A minibinder for holo-[acyl-carrier-protein] synthase

A phenylalanine, the only aromatic residue in the site, sits on a strand of holo-[acyl-carrier-protein] synthase from Enterococcus faecalis. The rest of the site is mostly strand, rich in isoleucine and edged by loops with polar and charged side chains. The binder is a 66-residue protein with three helices. Nothing here has been tested at the bench: the structures and all changes in binding come from a model.

Target sequence: MIKGIGIDAVELSRIKPIVEKQGSFIQRVLTPNELTLFEKLSTKRQIEFLAGRFACKEAFSKAWGTGIGKVGLQDIEVLTEKTGAPYVANSPHNGKVFVSITHTETMAIAQIVLESE

Starting binder: DDDDEDEEEILAVIEFIDRIQTLLKRGNFDEALKILRAQLRQTDNPIVKKMLRNLIRIVERLRKEQ

Predicted complex (target, then binder):
């Protein structure tokens, strides 16, 4: 069964200045493990990474419940497999979480599907 | 111009998927797949195609696991 679905898109142009100025938003969105991955990337890839993770966490919040802002950005952790594929390592959902993150020249787009326990 | 059309089409697909979410939550996977596949045939946008194909693949997997 499906508990919920969420899709969100984040403009890279909104993220670029945050990364270039090393703003506090980075640490508000990324968990310590995600930050470790982020810090090893070039600036261009950092912009894509942060935009993708933020879009993913927004998409998760949509999938989790209507009108509920109870899921914090730090409560969702999205890491990378050796293949480069994203996966949700930690979340408040006790069932399977399907994640997809796609980038265009201007956007990061994330899809989340929550399978019921 | 091209960016504007892509963004509008991406946003439209997001709204479309939200609309079929009720079918998916009720377990009406066959009907949802029929609708998703019809939409996939109607778009030429490769980003939208990727979004739809990914969702179709997930729904097909979950249907098989029932």
């Amino acid at each position: 069964m499906i508990k919920g679905i969420g899709i969100d898109a984040v403009e890279l142009s909104r993220i670029k200045p945050i990364v270039e100025k090393q703003g506090s938003f980075i640490q508000r969105v990324l968990t310590p493990n995600e930050l470790t991955l982020f810090e090893k990337l070039s600036t261009k890839r950092q912009i894509e990474f942060l935009a993708g993770r933020f879009a993913c966490k927004e998409a998760f919040s949509k999938a989790w419940g209507t009108g509920i802002g109870k899921v914090g950005l730090q409560d969702i952790e999205v890491l990378t497999e050796k293949t480069g594929a994203p996966y949700v390592a930690n979340s408040p959902h006790n069932g399977k979480v399907f994640v997809s993150i796609t980038h265009t020249e201007t956007m990061a787009i994330a899809q989340i599907v929550l399978e019921s326990e | 111009d091209d960016d504007d059309e892509d963004e509008e089409e991406i946003l439209a697909v997001i709204e479309f998927i939200d609309r079929i979410q009720t079918l998916l939550k009720r377990g009406n996977f066959d009907e949802a797949l029929k609708i998703l596949r019809a939409q996939l045939r109607q778009t030429d946008n490769p980003i939208v195609k990727k979004m739809l194909r990914n969702l179709i693949r997930i729904v097909e997997r979950l249907r098989k696991e029932q």

Each variant carries one binder mutation and is compared with the reference, the best design up to that point. The starting binder is the first reference.

1. M51→Q is predicted to weaken binding greatly. In the reference, this helix 3 methionine lies against the target's I7 and I109 and makes a backbone hydrogen bond to the target's Q111. Glutamine is similar in length but ends in a polar amide. The variant has no reliable pose, so its contacts cannot tell us why this design tolerates the exchange so poorly.

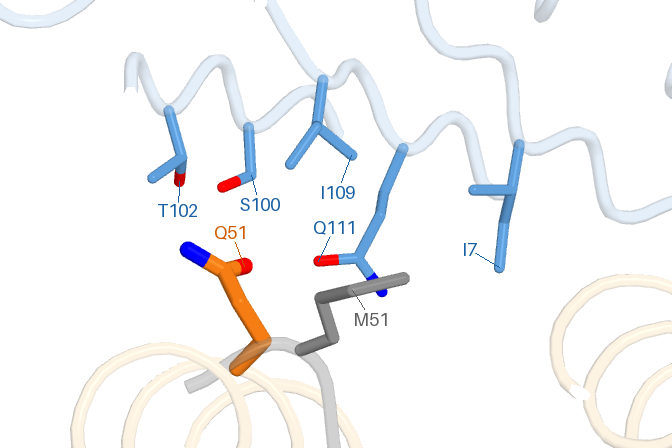
M51→Q overlaid on the reference pose near target I7, I109 and Q111, with the old side chain gray, the new one orange and target residues blue. These views use one predicted model apiece and draw its polar contacts as dashes; some don't hold up in repeat predictions, and the text doesn't count them.

2. With E65→M, predicted binding weakens. E65, late in helix 3, sits close to the target's E115, so removing its negative charge might be expected to relieve repulsion. The model instead fails to place the variant with confidence, and the loss goes unexplained. E65 stays.

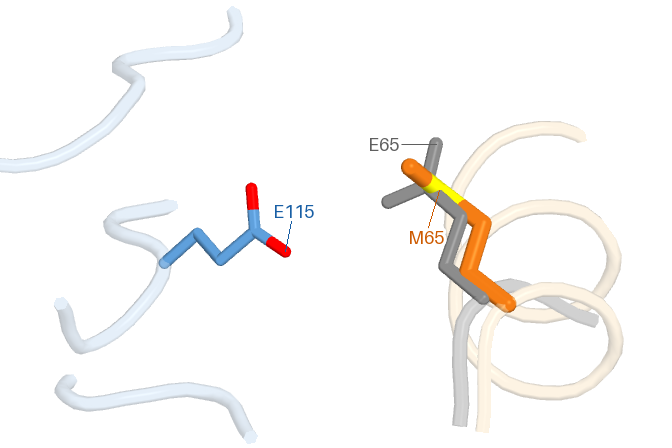
E65→M beside target E115.

3. E7→D is predicted to strengthen binding. The helix 1 glutamate rests on the target's M107, with its charge near the target's E11. Aspartate keeps both features and adds a hydrogen bond to the target's T106. Being one methylene shorter probably puts the carboxylate at a better distance from that loop. This variant becomes the reference.

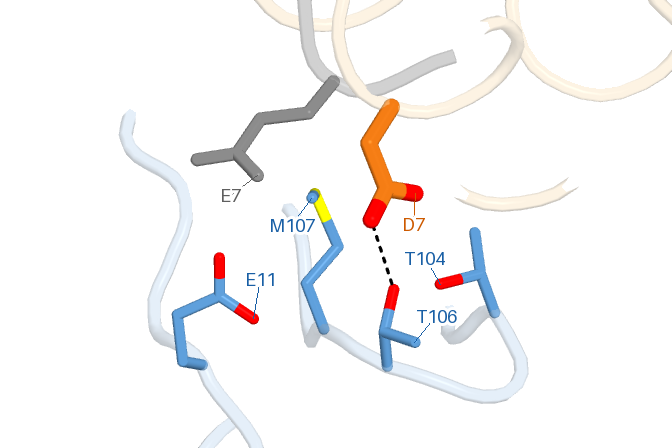
E7→D with target E11, T104, T106 and M107.

4. A large drop in predicted binding follows I10→K. The helix 1 isoleucine meets the target's I109 in a nonpolar contact, while the lysine variant cannot be docked with any certainty. A long, flexible, charged side chain is probably a poor substitute for a compact branched one on this strand.

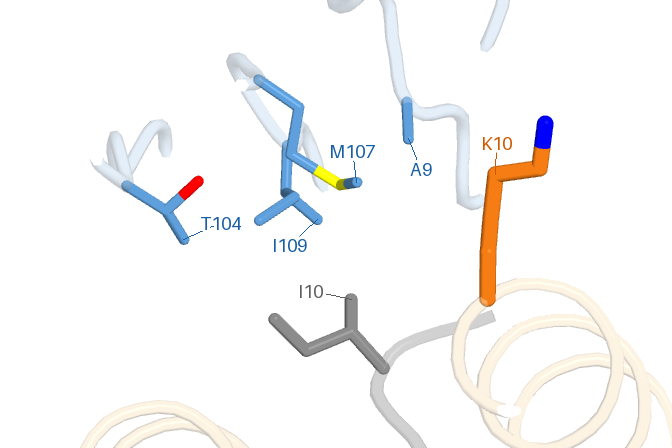
I10→K overlaid on the reference pose near target A9, M107 and I109.

5. K50→T is predicted to weaken binding. From helix 3, lysine reaches the target's T102, lying against it and forming a hydrogen bond. Threonine makes no lasting contact with the target. It can also form hydrogen bonds, but seems too short to span this gap.

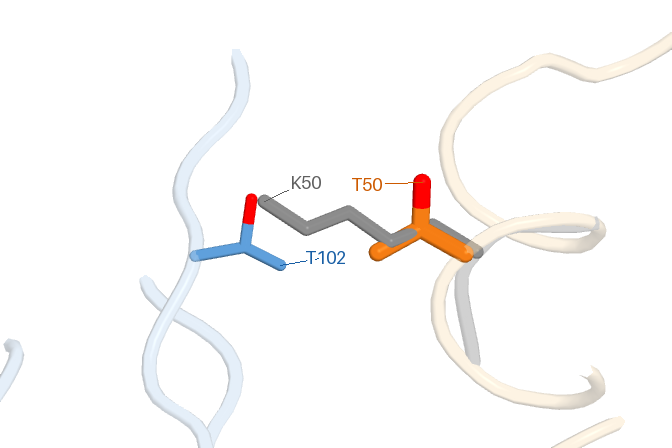
K50→T beside target T102.

6. For M51→A, the prediction is much weaker binding. In the current reference, methionine contacts the target's I109 and Q111 and keeps its backbone hydrogen bond to the latter. The alanine variant yields no trustworthy pose. A lone methyl group would presumably leave unfilled the space that methionine occupies against the strands.

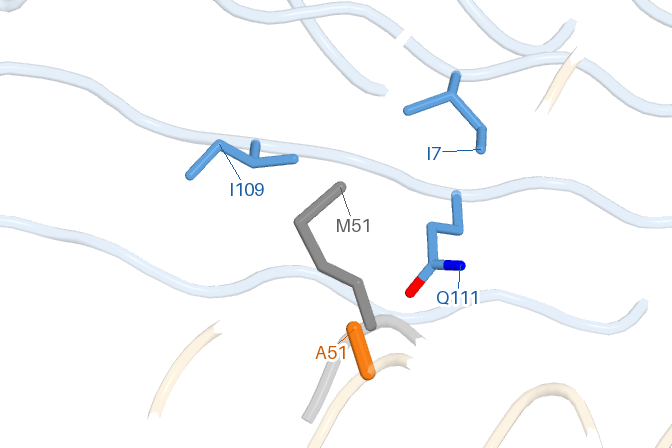
M51→A overlaid on the reference pose near target I7, I109 and Q111.

7. L62→I is predicted to strengthen binding greatly. Leucine, near the end of helix 3, touches the target's I2, F98 and E115. Isoleucine keeps these partners and also reaches the target's M1. The two side chains have the same size and are both nonpolar, so the gain likely comes from shape, with a branch nearer the backbone fitting better between the target's N-terminus and its strands. The new reference carries E7→D/L62→I.

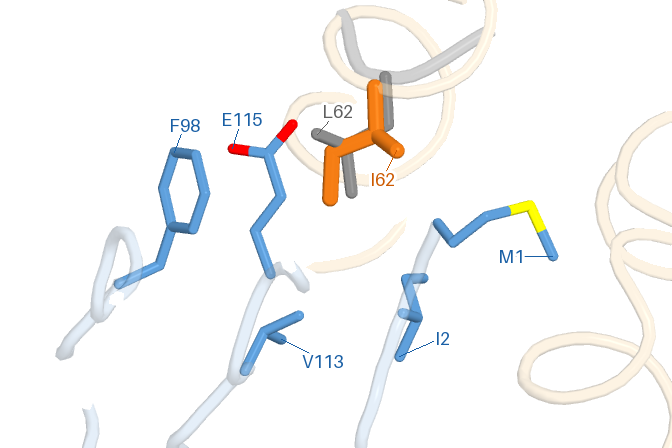
L62→I among target M1, I2, F98 and E115.

8. F29→G weakens predicted binding. The helix 2 phenylalanine covers the target's I2, a contact that glycine cannot make. The binder's V59 now touches target I2 and its L55 touches target I5, while its K50 loses the hydrogen bond to target T102. The new packing apparently does not make up for these losses, and glycine may also loosen the helix.

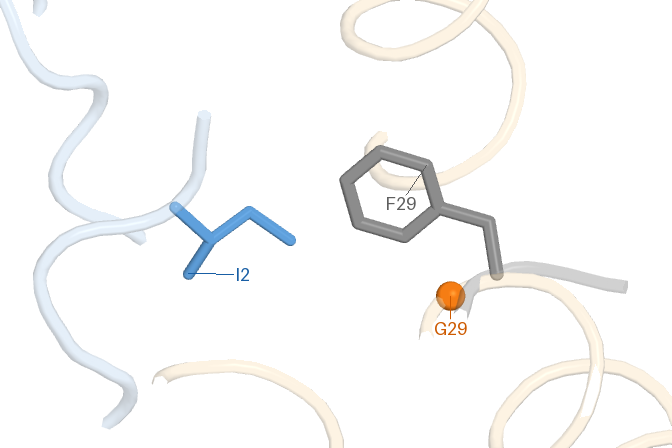
F29→G beside target I2.

9. The model predicts that I47→S weakens binding. Isoleucine in helix 3 leans on the target's T104, which serine only grazes. The binder's L11 gains contact with target M107, but the hydrogen bond from binder K50 to target T102 disappears. Nonpolar bulk here may both cover the target loop and steady the nearby lysine.

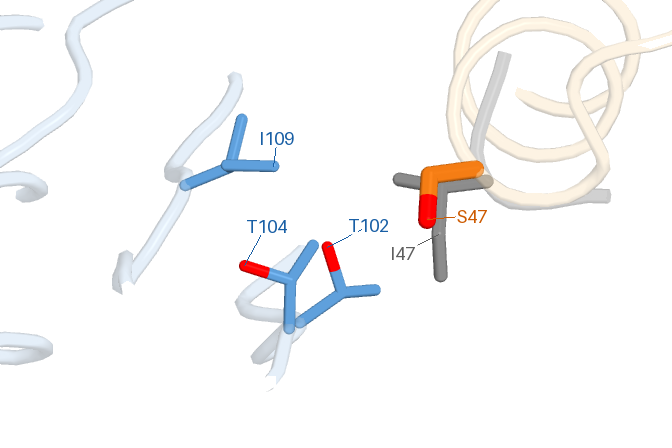
I47→S near target T102, T104 and I109.

10. D18→K is predicted to weaken binding. The helix 1 aspartate has no persistent target contact, whereas lysine brings a positive charge near the target's K62. The binder's Q21 and K50 lose their hydrogen bonds to the target's I5 backbone and T102, and binder K25 leaves target K3, although binder N54 gains contact with target S100. Repulsion may be shifting the binder, which would explain such distant effects.

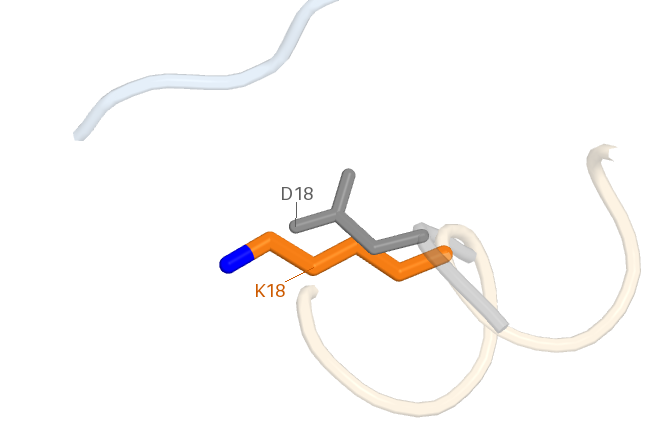
D18→K, with no target residue close enough to be drawn.

11. Predicted binding falls sharply with I62→M. Methionine still meets the target's I2, F98 and E115 but no longer its M1. The binder's N54 also loses its hydrogen bond to target Q111, while binder M51 picks up target I7. Leucine missed target M1 too, which suggests that this position needs the shape of isoleucine as well as its nonpolar character.

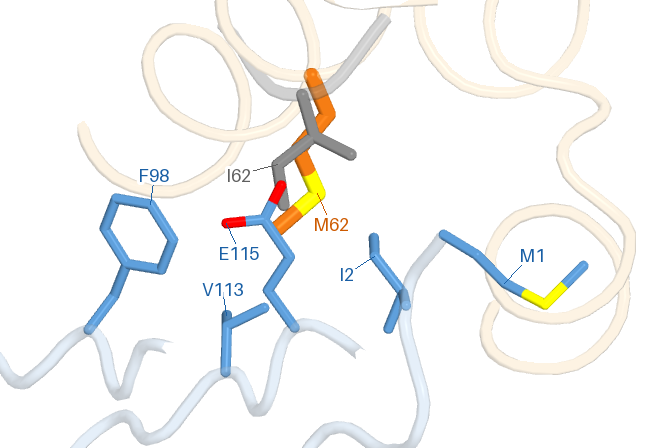
I62→M among target M1, I2, F98 and E115.

12. I14→M is predicted to weaken binding. The helix 1 isoleucine sits on the target's I7; methionine extends the contact to target D8 and A9, and binder N54 gains packing and a hydrogen bond with target S100. In exchange, binder I17 leaves target I7, binder M51 stops packing against target Q111, and the bond from binder K50 to target T102 breaks. The longer side chain seems to gain its contacts by unseating others.

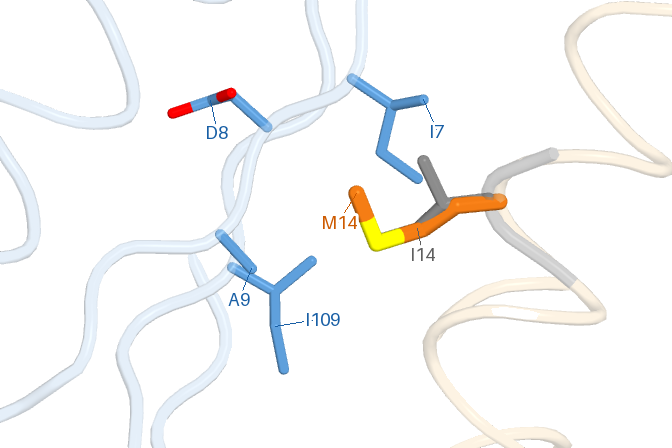
I14→M with target I7, D8, A9 and I109.

13. With I62→S, binding is predicted to weaken greatly. Serine keeps contact with the target's I2 and forms a hydrogen bond to its E115, but gives up packing against target M1, F98 and E115. The binder's R61 adds a salt bridge to target E115. These polar links, probably exposed to water, appear to be worth much less than the nonpolar surface that isoleucine covers.

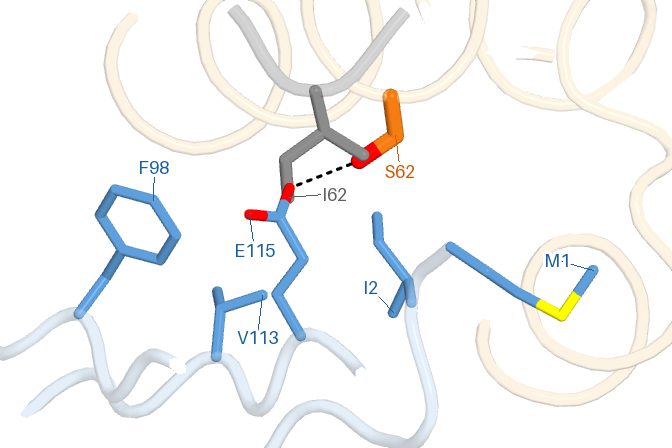
I62→S among target M1, I2, F98 and E115.

14. M51→R brings a large predicted weakening of binding. Arginine gives up methionine's contacts with the target's I109 and Q111, including the backbone hydrogen bond, and instead lies on target I7 and forms hydrogen bonds to target S100 and T102. Binder K50 loses its own bond to that threonine, while binder L11 gains target M107. A bulky, charged group is probably costly to bury here, even with polar partners.

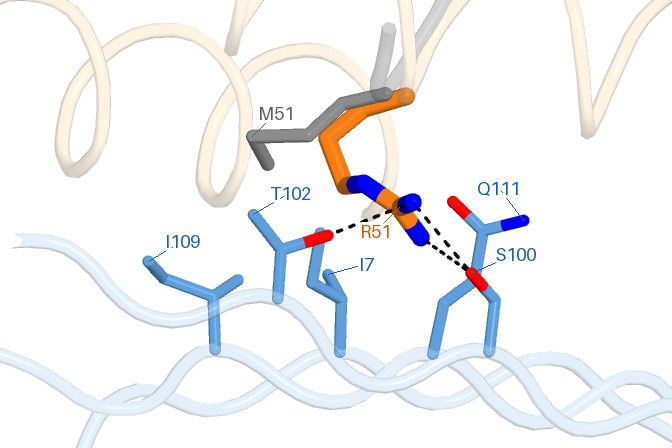
M51→R among target I7, S100, T102, I109 and Q111.

15. K25→L leaves predicted binding essentially unchanged. The helix 1 lysine runs along the target's K3 and G4, whereas leucine turns to the target's I2. The binder's Q21 loses its hydrogen bond to the backbone of target I5. The new nonpolar contact may roughly balance the losses, and the reference keeps lysine.

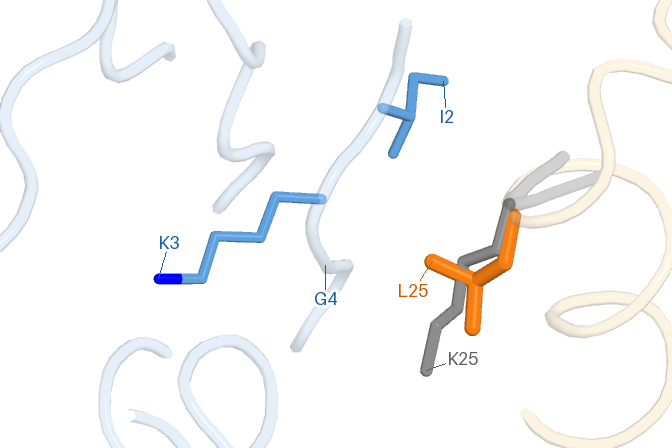
K25→L near target I2, K3 and G4.

16. I10→M is predicted to weaken binding greatly. Methionine touches the target's I109 just as isoleucine does, and binder M51 gains contact with target I7, so the contacts do not account for the drop. Taken with the lysine variant, it suggests that a compact, branched shape matters at this position.

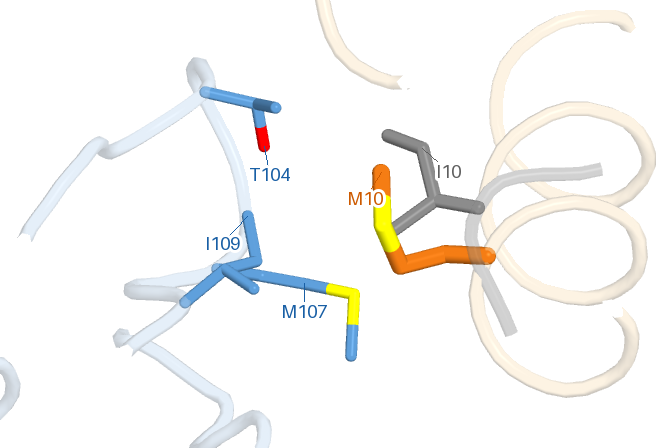
I10→M near target T104, M107 and I109.

17. D3→I makes no appreciable difference to predicted binding. The aspartate, in the binder's N-terminal loop, lies near the like charge of the target's E105. Isoleucine removes that pairing but finds no stable contact of its own, while binder Q66, at the other terminus, comes to touch target M1. Repulsion in a mobile, exposed loop probably costs little. D3 is retained.

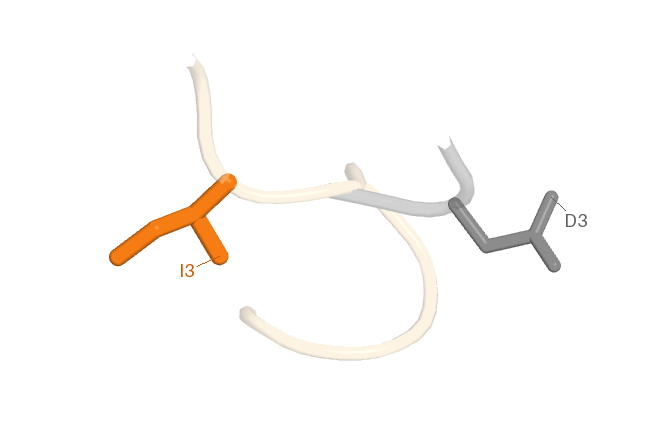
D3→I, with the reference binder overlaid on the variant's pose and no target residue close enough to be drawn.

18. M51→Q, now made on the E7→D/L62→I reference, is predicted to leave binding about the same. Glutamine retains methionine's contact with the target's I109 and the backbone hydrogen bond to target Q111, reaches target I7, and adds side-chain hydrogen bonds to target T102 and Q111. The binder's I10, I14 and N54 also gain packing, on target M107, D8 and Q111 respectively. The same mutation was very damaging in the starting binder; the improved design may hold its pose firmly enough for the amide to find partners that offset its burial. With no clear gain, methionine stays.

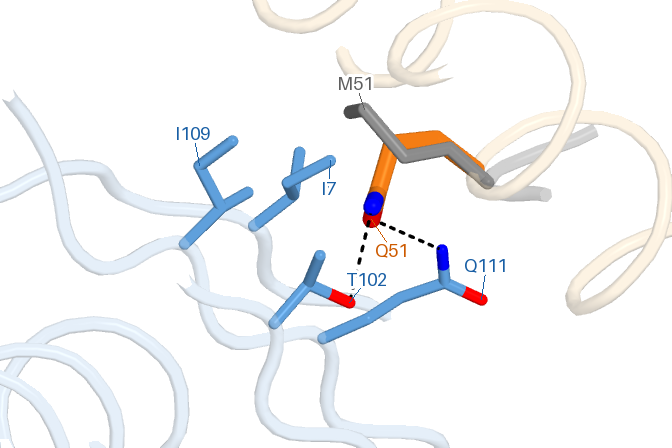
M51→Q among target I7, T102, I109 and Q111.

19. Binding is predicted to weaken with L24→V. Both side chains reach from helix 1 to the target's I2 and I5, and in the variant binder L55 also touches target I5. No lost contact explains the result. Valine may fill the space less completely, and it is generally less favorable in a helix than leucine.

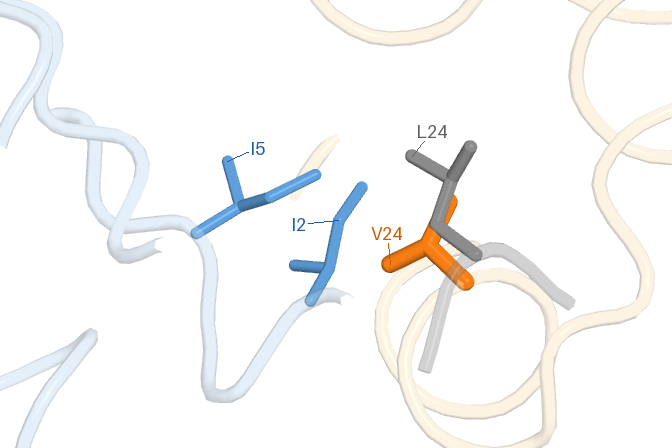
L24→V beside target I2 and I5.

The best design overall is E7→D/L62→I, from variant 7. Its interface is modelled with confidence, and it is predicted to bind much more strongly than the starting binder.

Final binder: DDDDEDDEEILAVIEFIDRIQTLLKRGNFDEALKILRAQLRQTDNPIVKKMLRNLIRIVERIRKEQ

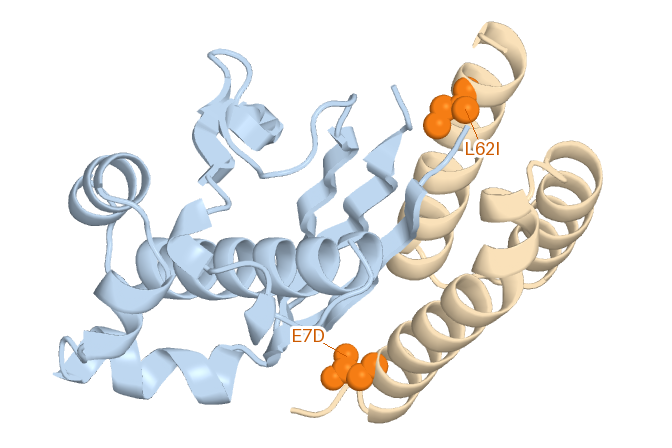
The final complex, with the target pale blue, the binder pale orange and the side chains from E7→D/L62→I as orange spheres.

On this target, the predictions favor closely fitted nonpolar side chains across the strands and N-terminus. Binder position 62 does best with isoleucine, which touches target M1, I2, F98 and E115; leucine, methionine and serine all fall far short. Isoleucine is also preferred at binder position 10, against target I109, and at 14, against target I7. The binder's L24 and F29 cover target I2, and its I47 covers target T104; each fares worse when made smaller. Binder position 51 favors a medium-length, uncharged side chain: methionine, or glutamine in the improved design only. The binder's I17 and I58 add nonpolar contacts but were not varied.

Polar contacts are favored where the side chain has the right reach: a short aspartate at binder position 7 for target T106, and a long lysine at 50 for target T102. The predictions argue against positive charge at binder positions 10, 18 and 51, against methionine in place of the interface isoleucines tested, and against trading nonpolar packing for hydrogen bonds near target F98. Replacing the acidic binder residues at 3 and 65 with nonpolar ones brings no predicted benefit, despite the like charges nearby. The largest predicted gain comes from changing the shape of a side chain that is already in contact.